Q: What surface of the target does this minibinder cover?

A: The target is a rhodanese-like domain-containing protein from Pseudomonadota. The modelled site runs along its largely hydrophobic N-terminal helical stretch, across a loop, and onto a further helix and a nearby strand. All structures and binding changes here are computed predictions, not observations.

Q: Here is the target: MEQLLEFIGNHPLLVVAAIGTGAMLLFYEFRMAGQGRFAVSPDQAVRLINKGALVLDLRSPEDYAEGHLSGARNLQVSELQSQLGSLKKYRNKPVITYDQRDSGTTRAVSLLRGAEFEQVFSLRGGVTAWREEHLPLERGGKGKSK

And the 89-residue starting binder, our first parent: SMKALATAFIEIQEAAGLDTIANAKSPEDLADVITFHETFMAVQGSKIAYLMGKRKQHKLEQVEVDRVVRELDGEPTEDLEELEKEILQ

A model of the two together, with the target as the first chain:
Amino acid sequence: MEQLLEFIGNHPLLVVAAIGTGAMLLFYEFRMAGQGRFAVSPDQAVRLINKGALVLDLRSPEDYAEGHLSGARNLQVSELQSQLGSLKKYRNKPVITYDQRDSGTTRAVSLLRGAEFEQVFSLRGGVTAWREEHLPLERGGKGKSK
Amino acid sequence: SMKALATAFIEIQEAAGLDTIANAKSPEDLADVITFHETFMAVQGSKIAYLMGKRKQHKLEQVEVDRVVRELDGEPTEDLEELEKEILQ
């Protein structure tokens, strides 16, 4: 410990430059870590949905009710593990998971792949990117179905 | 631009070099500075190699997504095999 403090006191510019460089690389790493694995674009998601893909909305029931992808089921990650049995028939079909943005799907993708689902994807940019593409959303859920 | 970043990096390295010379107390102190710099660059190099591997993995995942979608639509996928080879280089 004393050798480190002595070194810092002797060479302050070198230590500051090292910290600055390290911080820049960590910032870049955090930006890259936010993307979901096996991400589909909104256009690709539409093509998969048209071919019968299962769509899982991982958001809260309140967010789901305000607007969700057509035919999406609302299943939060906490419910997903107990519901894997009811989803067995989709194991060999495409499954699209999404959250508000990119970062909320990682655990759900891992759970589905661990249960031997063959084609598990995430929506690139989540529902936010879907809205920015001006693609349609359904409204309704618990107590507000139309 | 890349030239602006390279110039700034060179200036920072020169300033650190002048500070090292001005503050060097002994041959042992200078040896410690060299060891610190070598260790720091090795750690950053390892992180860069890791990030390059993750970038390659991400590109391959995007190719696989595109393949699945094209196969469902009955579209040709031969150009994806070539792209995959380019990524793996």

What does the binder mutant K25L/L72Y do?

A: K25 sits in a loop and L72 in helix 2, with unknown partners because the parent has no reliable pose. Predicted affinity is lower. The mutant cannot be placed either, so the cause is unclear.

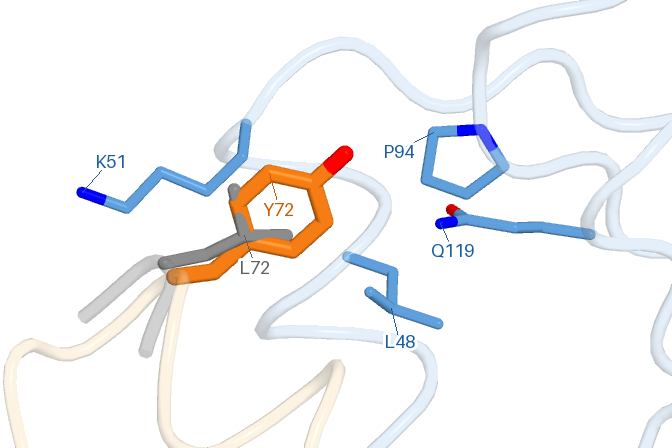
L72Y near target L48, K51, P94 and Q119, with the old side chain gray, the new one orange and target residues blue. The close-ups each come from a single predicted structure, whose polar contacts are dashed; the text counts only contacts that most of the models share.

Q: What about V65F?

A: This helix 2 valine also has no assignable contacts. The mutant underperforms in silico, and its pose is too uncertain to show where the ring goes.

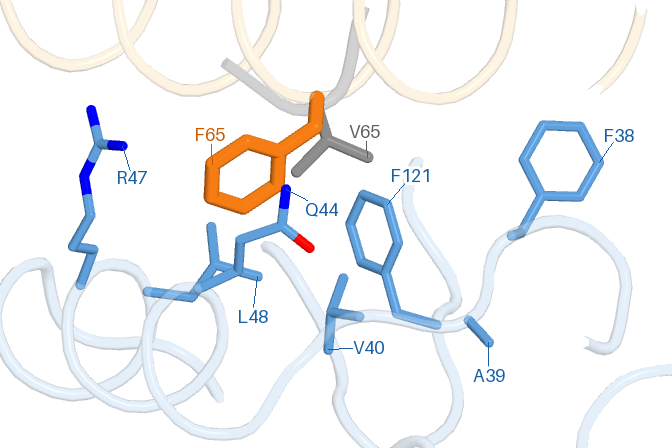
V65F near target F38, A39, V40 and F121.

Q: And H58L/E61A?

A: Both edits remove polar groups from helix 2, their partners again unknown. Predicted affinity is about the same, and the pose stays unresolved.

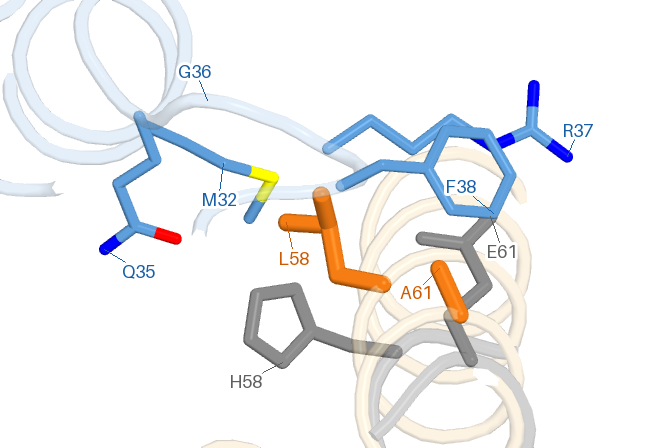
H58L/E61A near target M32, Q35, R37 and F38.

Q: How does Y50F/E61D fare?

A: It removes a hydroxyl and shortens an acid on the same unplaced helix. The result is level by the score, still without a trustworthy pose.

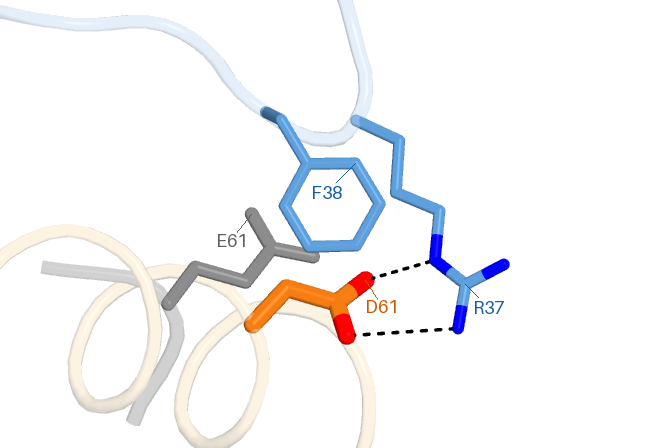
E61D beside target R37 and F38.

Q: What happens with F9A/F40V?

A: Phenylalanines in helices 1 and 2, with no known contacts, give way to smaller residues. Predicted affinity is far higher, and this becomes the parent. There is now a credible pose, with binder A9 against target T21 and binder V40 against target A18. One or both rings probably kept the target helix from lying close, though neither edit can be credited alone.

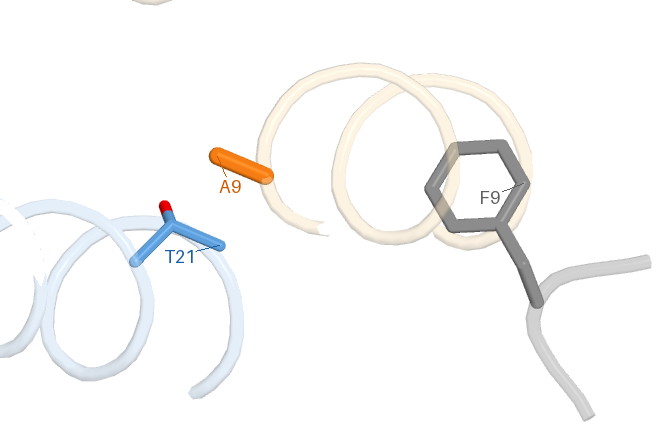
F9A beside target T21, with the old binder laid onto the new pose.

Q: What does Q13N do to that parent?

A: Q13, in helix 1, lies against target A17 and A18 and hydrogen-bonds to the A18 backbone. The edit is predicted to boost binding and is carried forward. N13 gives up that packing but keeps the backbone bond and adds one to target T21, so the shorter amide seems better placed. Binder I12 also gains target A17, while binder D29 loses target H11.

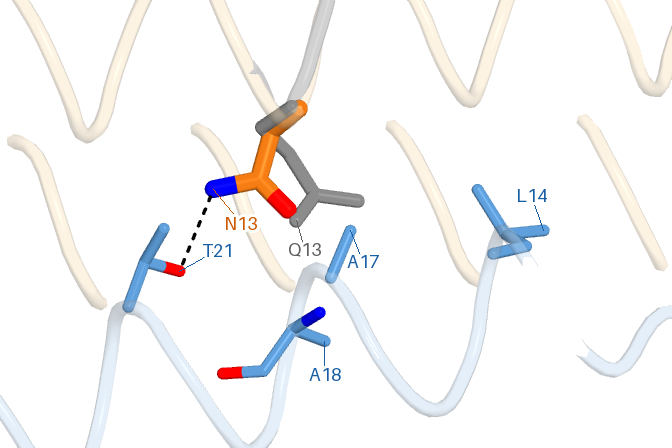
Q13N among target L14, A17, A18 and T21.

Q: And L51F/E64D?

A: In helix 2, L51 nestles among target L25, Y28, E29 and M32, and E64 rests on target F38. Predicted affinity decreases sharply. F51 loses M32, and D64 only grazes target F38 and R113. Binder L5 and K47 both lose target L25, and K47 loses target E29. The ring may displace its neighbours while the shorter acid falls short, but the effects are entangled.

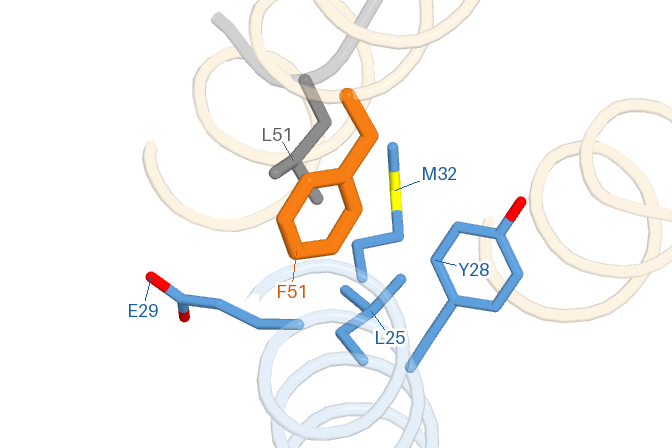
L51F among target L25, Y28, E29 and M32.

Q: What about T20V/L51R?

A: T20, in helix 1, contacts target H11 and L14, while L51 occupies the patch just described. This mutant is far inferior by the score and can no longer be placed reliably. Burying a charge at 51 is a plausible cause, though the valine may contribute.

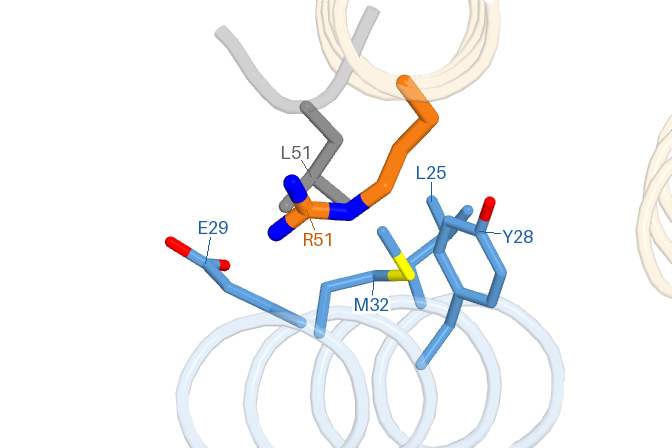
L51R with target L25, Y28, E29 and M32.

Q: And T20A?

A: It trims the same threonine facing target H11 and L14. The mutant outperforms in silico and becomes the parent. A20 keeps both contacts, and binder D29 regains target H11. A lone methyl probably lets the surfaces settle together.

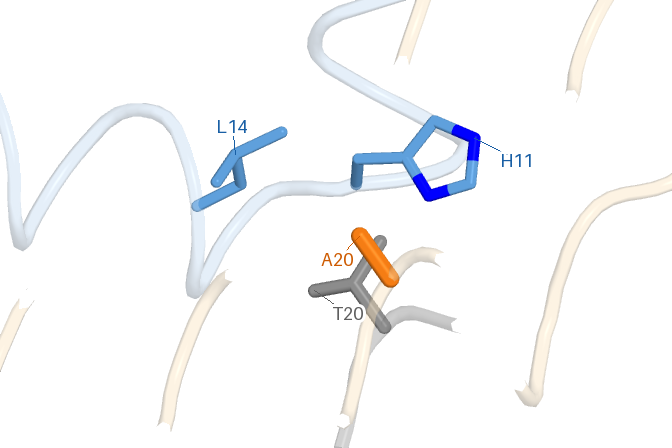
T20A against target H11 and L14.

Q: What does A24S do?

A: A24, in a loop, just brushes target H11. Predicted affinity is essentially unchanged, so the parent stays. Serine is equally peripheral, and the loss of a distant salt bridge from binder E75 to target R47 has no evident cost.

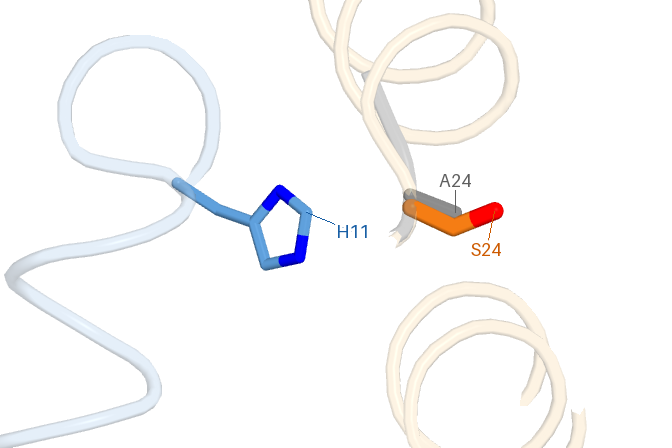
A24S near target H11.

Q: How about N13W?

A: N13 hydrogen-bonds to target T21 and the A18 backbone. The edit is predicted to diminish binding. Tryptophan spreads over target L14, A17 and A18 but makes neither bond, and binder F36 loses target V15. The added hydrophobic surface apparently cannot replace a well-placed amide.

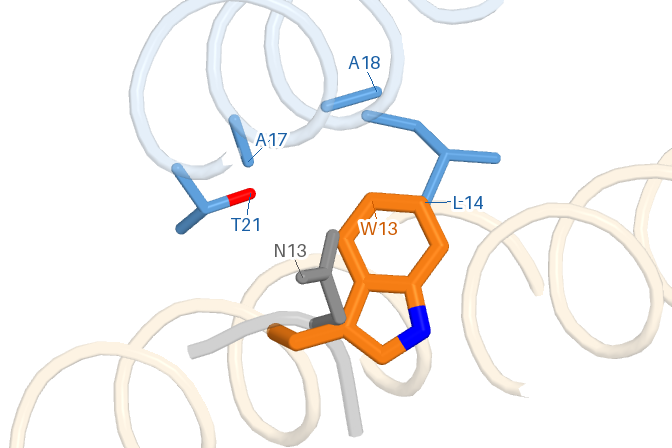
N13W among target L14, A17, A18 and T21.

Q: And L51F by itself?

A: In this parent, L51 touches target L25, Y28 and E29. Predicted affinity is lower. The ring keeps these and reaches target M32, but binder K47 loses target L25 and E29, and binder H58 loses its hydrogen bond to target Q35. Both phenylalanine mutants disturb K47, which suggests crowding.

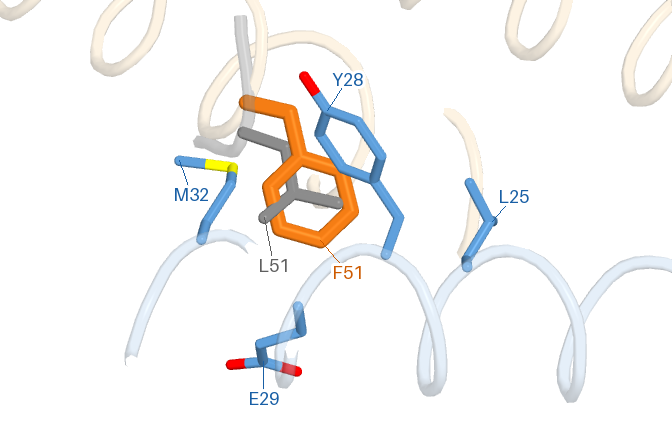
L51F beside target L25, Y28, E29 and M32.

Q: What comes of H37M/R55T?

A: Both lie in helix 2, where H37 skims target L14 and R55 skims target Y28 and M32. The mutant ties in silico and is not kept. M37 settles onto L14 and T55 hydrogen-bonds to Y28, but the contacts do not explain why this brings no gain.

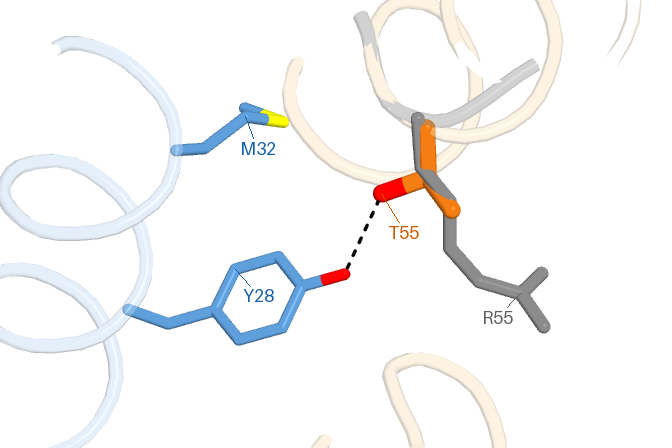
R55T near target Y28 and M32.

Q: And N23E?

A: N23, at the end of helix 1, scarcely reaches target H11. Predicted affinity holds steady. Glutamate only grazes target N10 and H11, probably too lightly for its charge to matter.

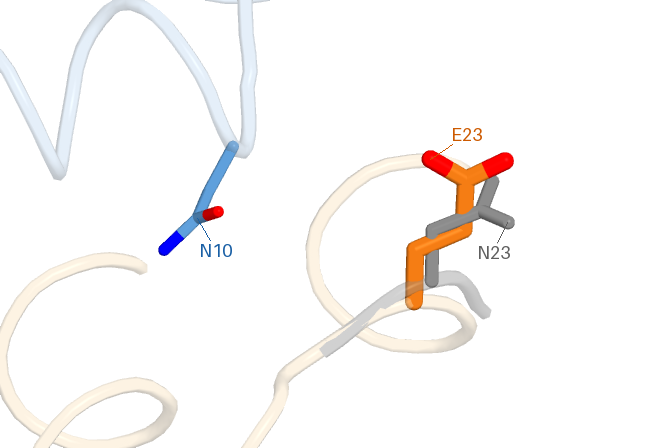
N23E near target N10.

Q: What about A16M?

A: A16, in helix 1, sits on target L14. The mutant is comparable by the score. Methionine extends to target L13 and A17 as well, but binder I12 loses A17, so the changes may cancel.

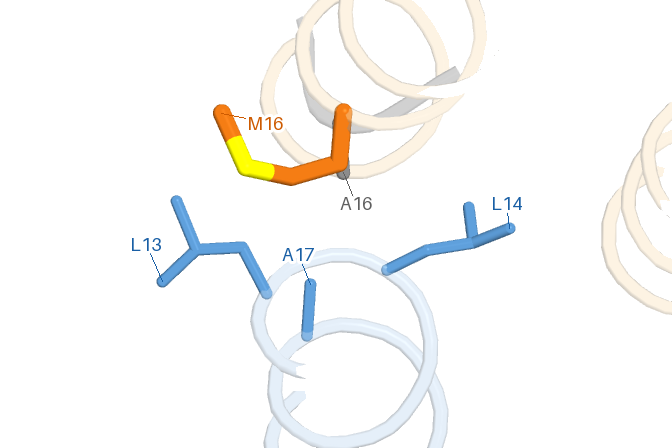
A16M against target L13, L14 and A17.

Q: How does G17L/V68T compare?

A: G17, in helix 1, makes glancing contact with target L14, and V68, in helix 2, leans on target F121. Predicted binding hardly moves. The new residues keep those same contacts, although binder L51 loses target L25. Both positions appear fairly tolerant.

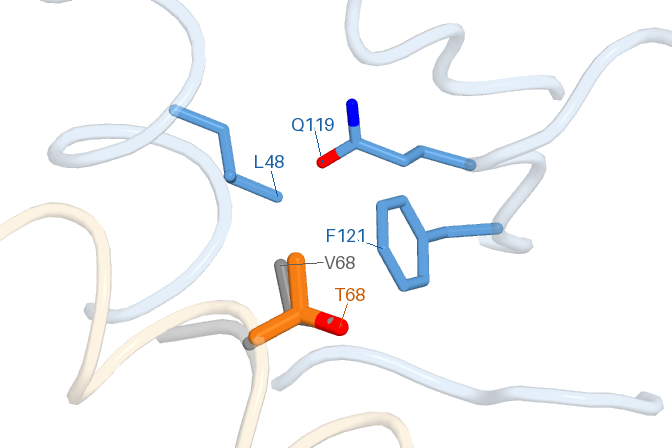
V68T near target L48, Q119 and F121.

Q: And A20K?

A: The parent is still the T20A mutant, with A20 against target H11 and L14. Predicted affinity is much lower. Lysine holds L14 but loses H11. Binder V33 gains L14, yet binder K25 loses target N10, and binder E75 loses its salt bridge to target R47. Since alanine also beats threonine, this spot probably has little room for a long, charged side chain.

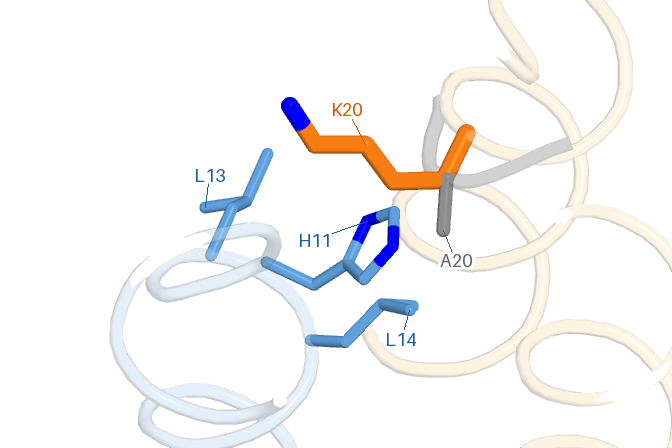
A20K near target H11, L13 and L14.

Q: What does V33I change?

A: V33, in helix 2, meets the rings of target F7 and H11. The edit is neutral in silico. Isoleucine keeps both partners, and its extra carbon seems to fit without adding anything.

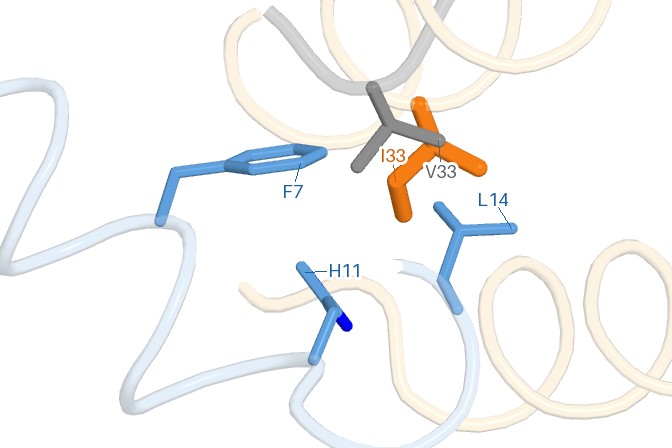
V33I beside target F7, H11 and L14.

Q: And D32S/D73T?

A: Near opposite ends of helix 2, D32 touches target F7 and D73 forms a salt bridge with target R47. Predicted affinity decreases. S32 keeps F7, while T73 lies against target R47 and K51 without a charge to pair with them. Nearby, binder Q62 and V65 lose target A39, binder V69 gains target F121, and binder L72 moves from target K51 to P94 and Q119. The lost salt bridge is a likely cause, but neither edit is isolated.

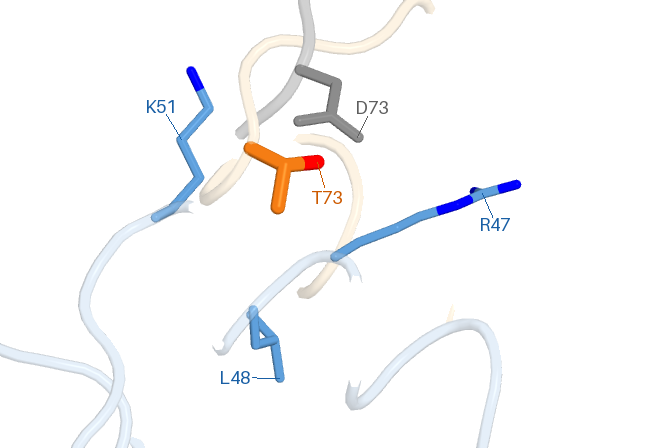
D73T near target R47, L48 and K51.

Q: Which design ranks best overall?

A: The one carrying F9A/Q13N/T20A/F40V, which is far superior to the start by the score and has a confidently predicted interface. Its sequence is: SMKALATAAIEINEAAGLDAIANAKSPEDLADVITFHETVMAVQGSKIAYLMGKRKQHKLEQVEVDRVVRELDGEPTEDLEELEKEILQ

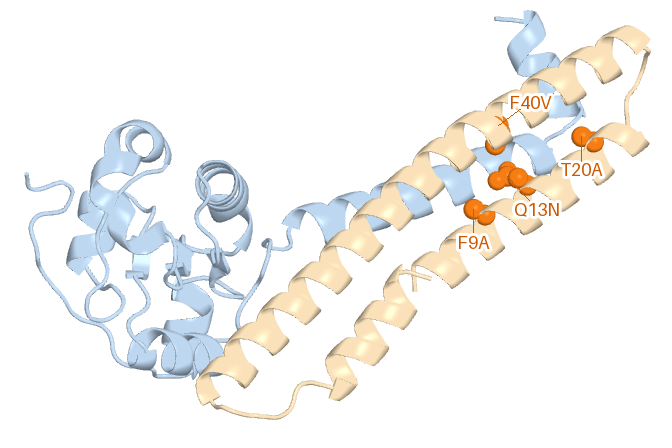
The whole final complex, target pale blue and binder pale orange, with side chains that differ from the start as orange spheres.

Q: So what does this target want from a binder?

A: The predictions favor a close fit along its N-terminal helical stretch. That means small residues at binder 9 and 40, judged as a pair, facing target T21 and A18, and alanine at 20 against target H11 and L14. They favor asparagine at 13, bonding to target T21 and the A18 backbone, and leucine at 51 beside target L25, Y28 and E29.

In the best model, binder L5, V33 and F36 add hydrophobic contact along that stretch, and binder V65 covers target F38 and F121. Binder K47 pairs with target E29, binder E61 with target R37, and binder D73 and E75 with target R47, although no mutant isolates these salt bridges.

The predictions disfavor keeping both phenylalanines at 9 and 40, as well as tryptophan at 13, lysine at 20 and phenylalanine at 51 or 65. Arginine at 51 and loss of the acid at 73 also look unfavorable, on the weaker evidence of paired edits.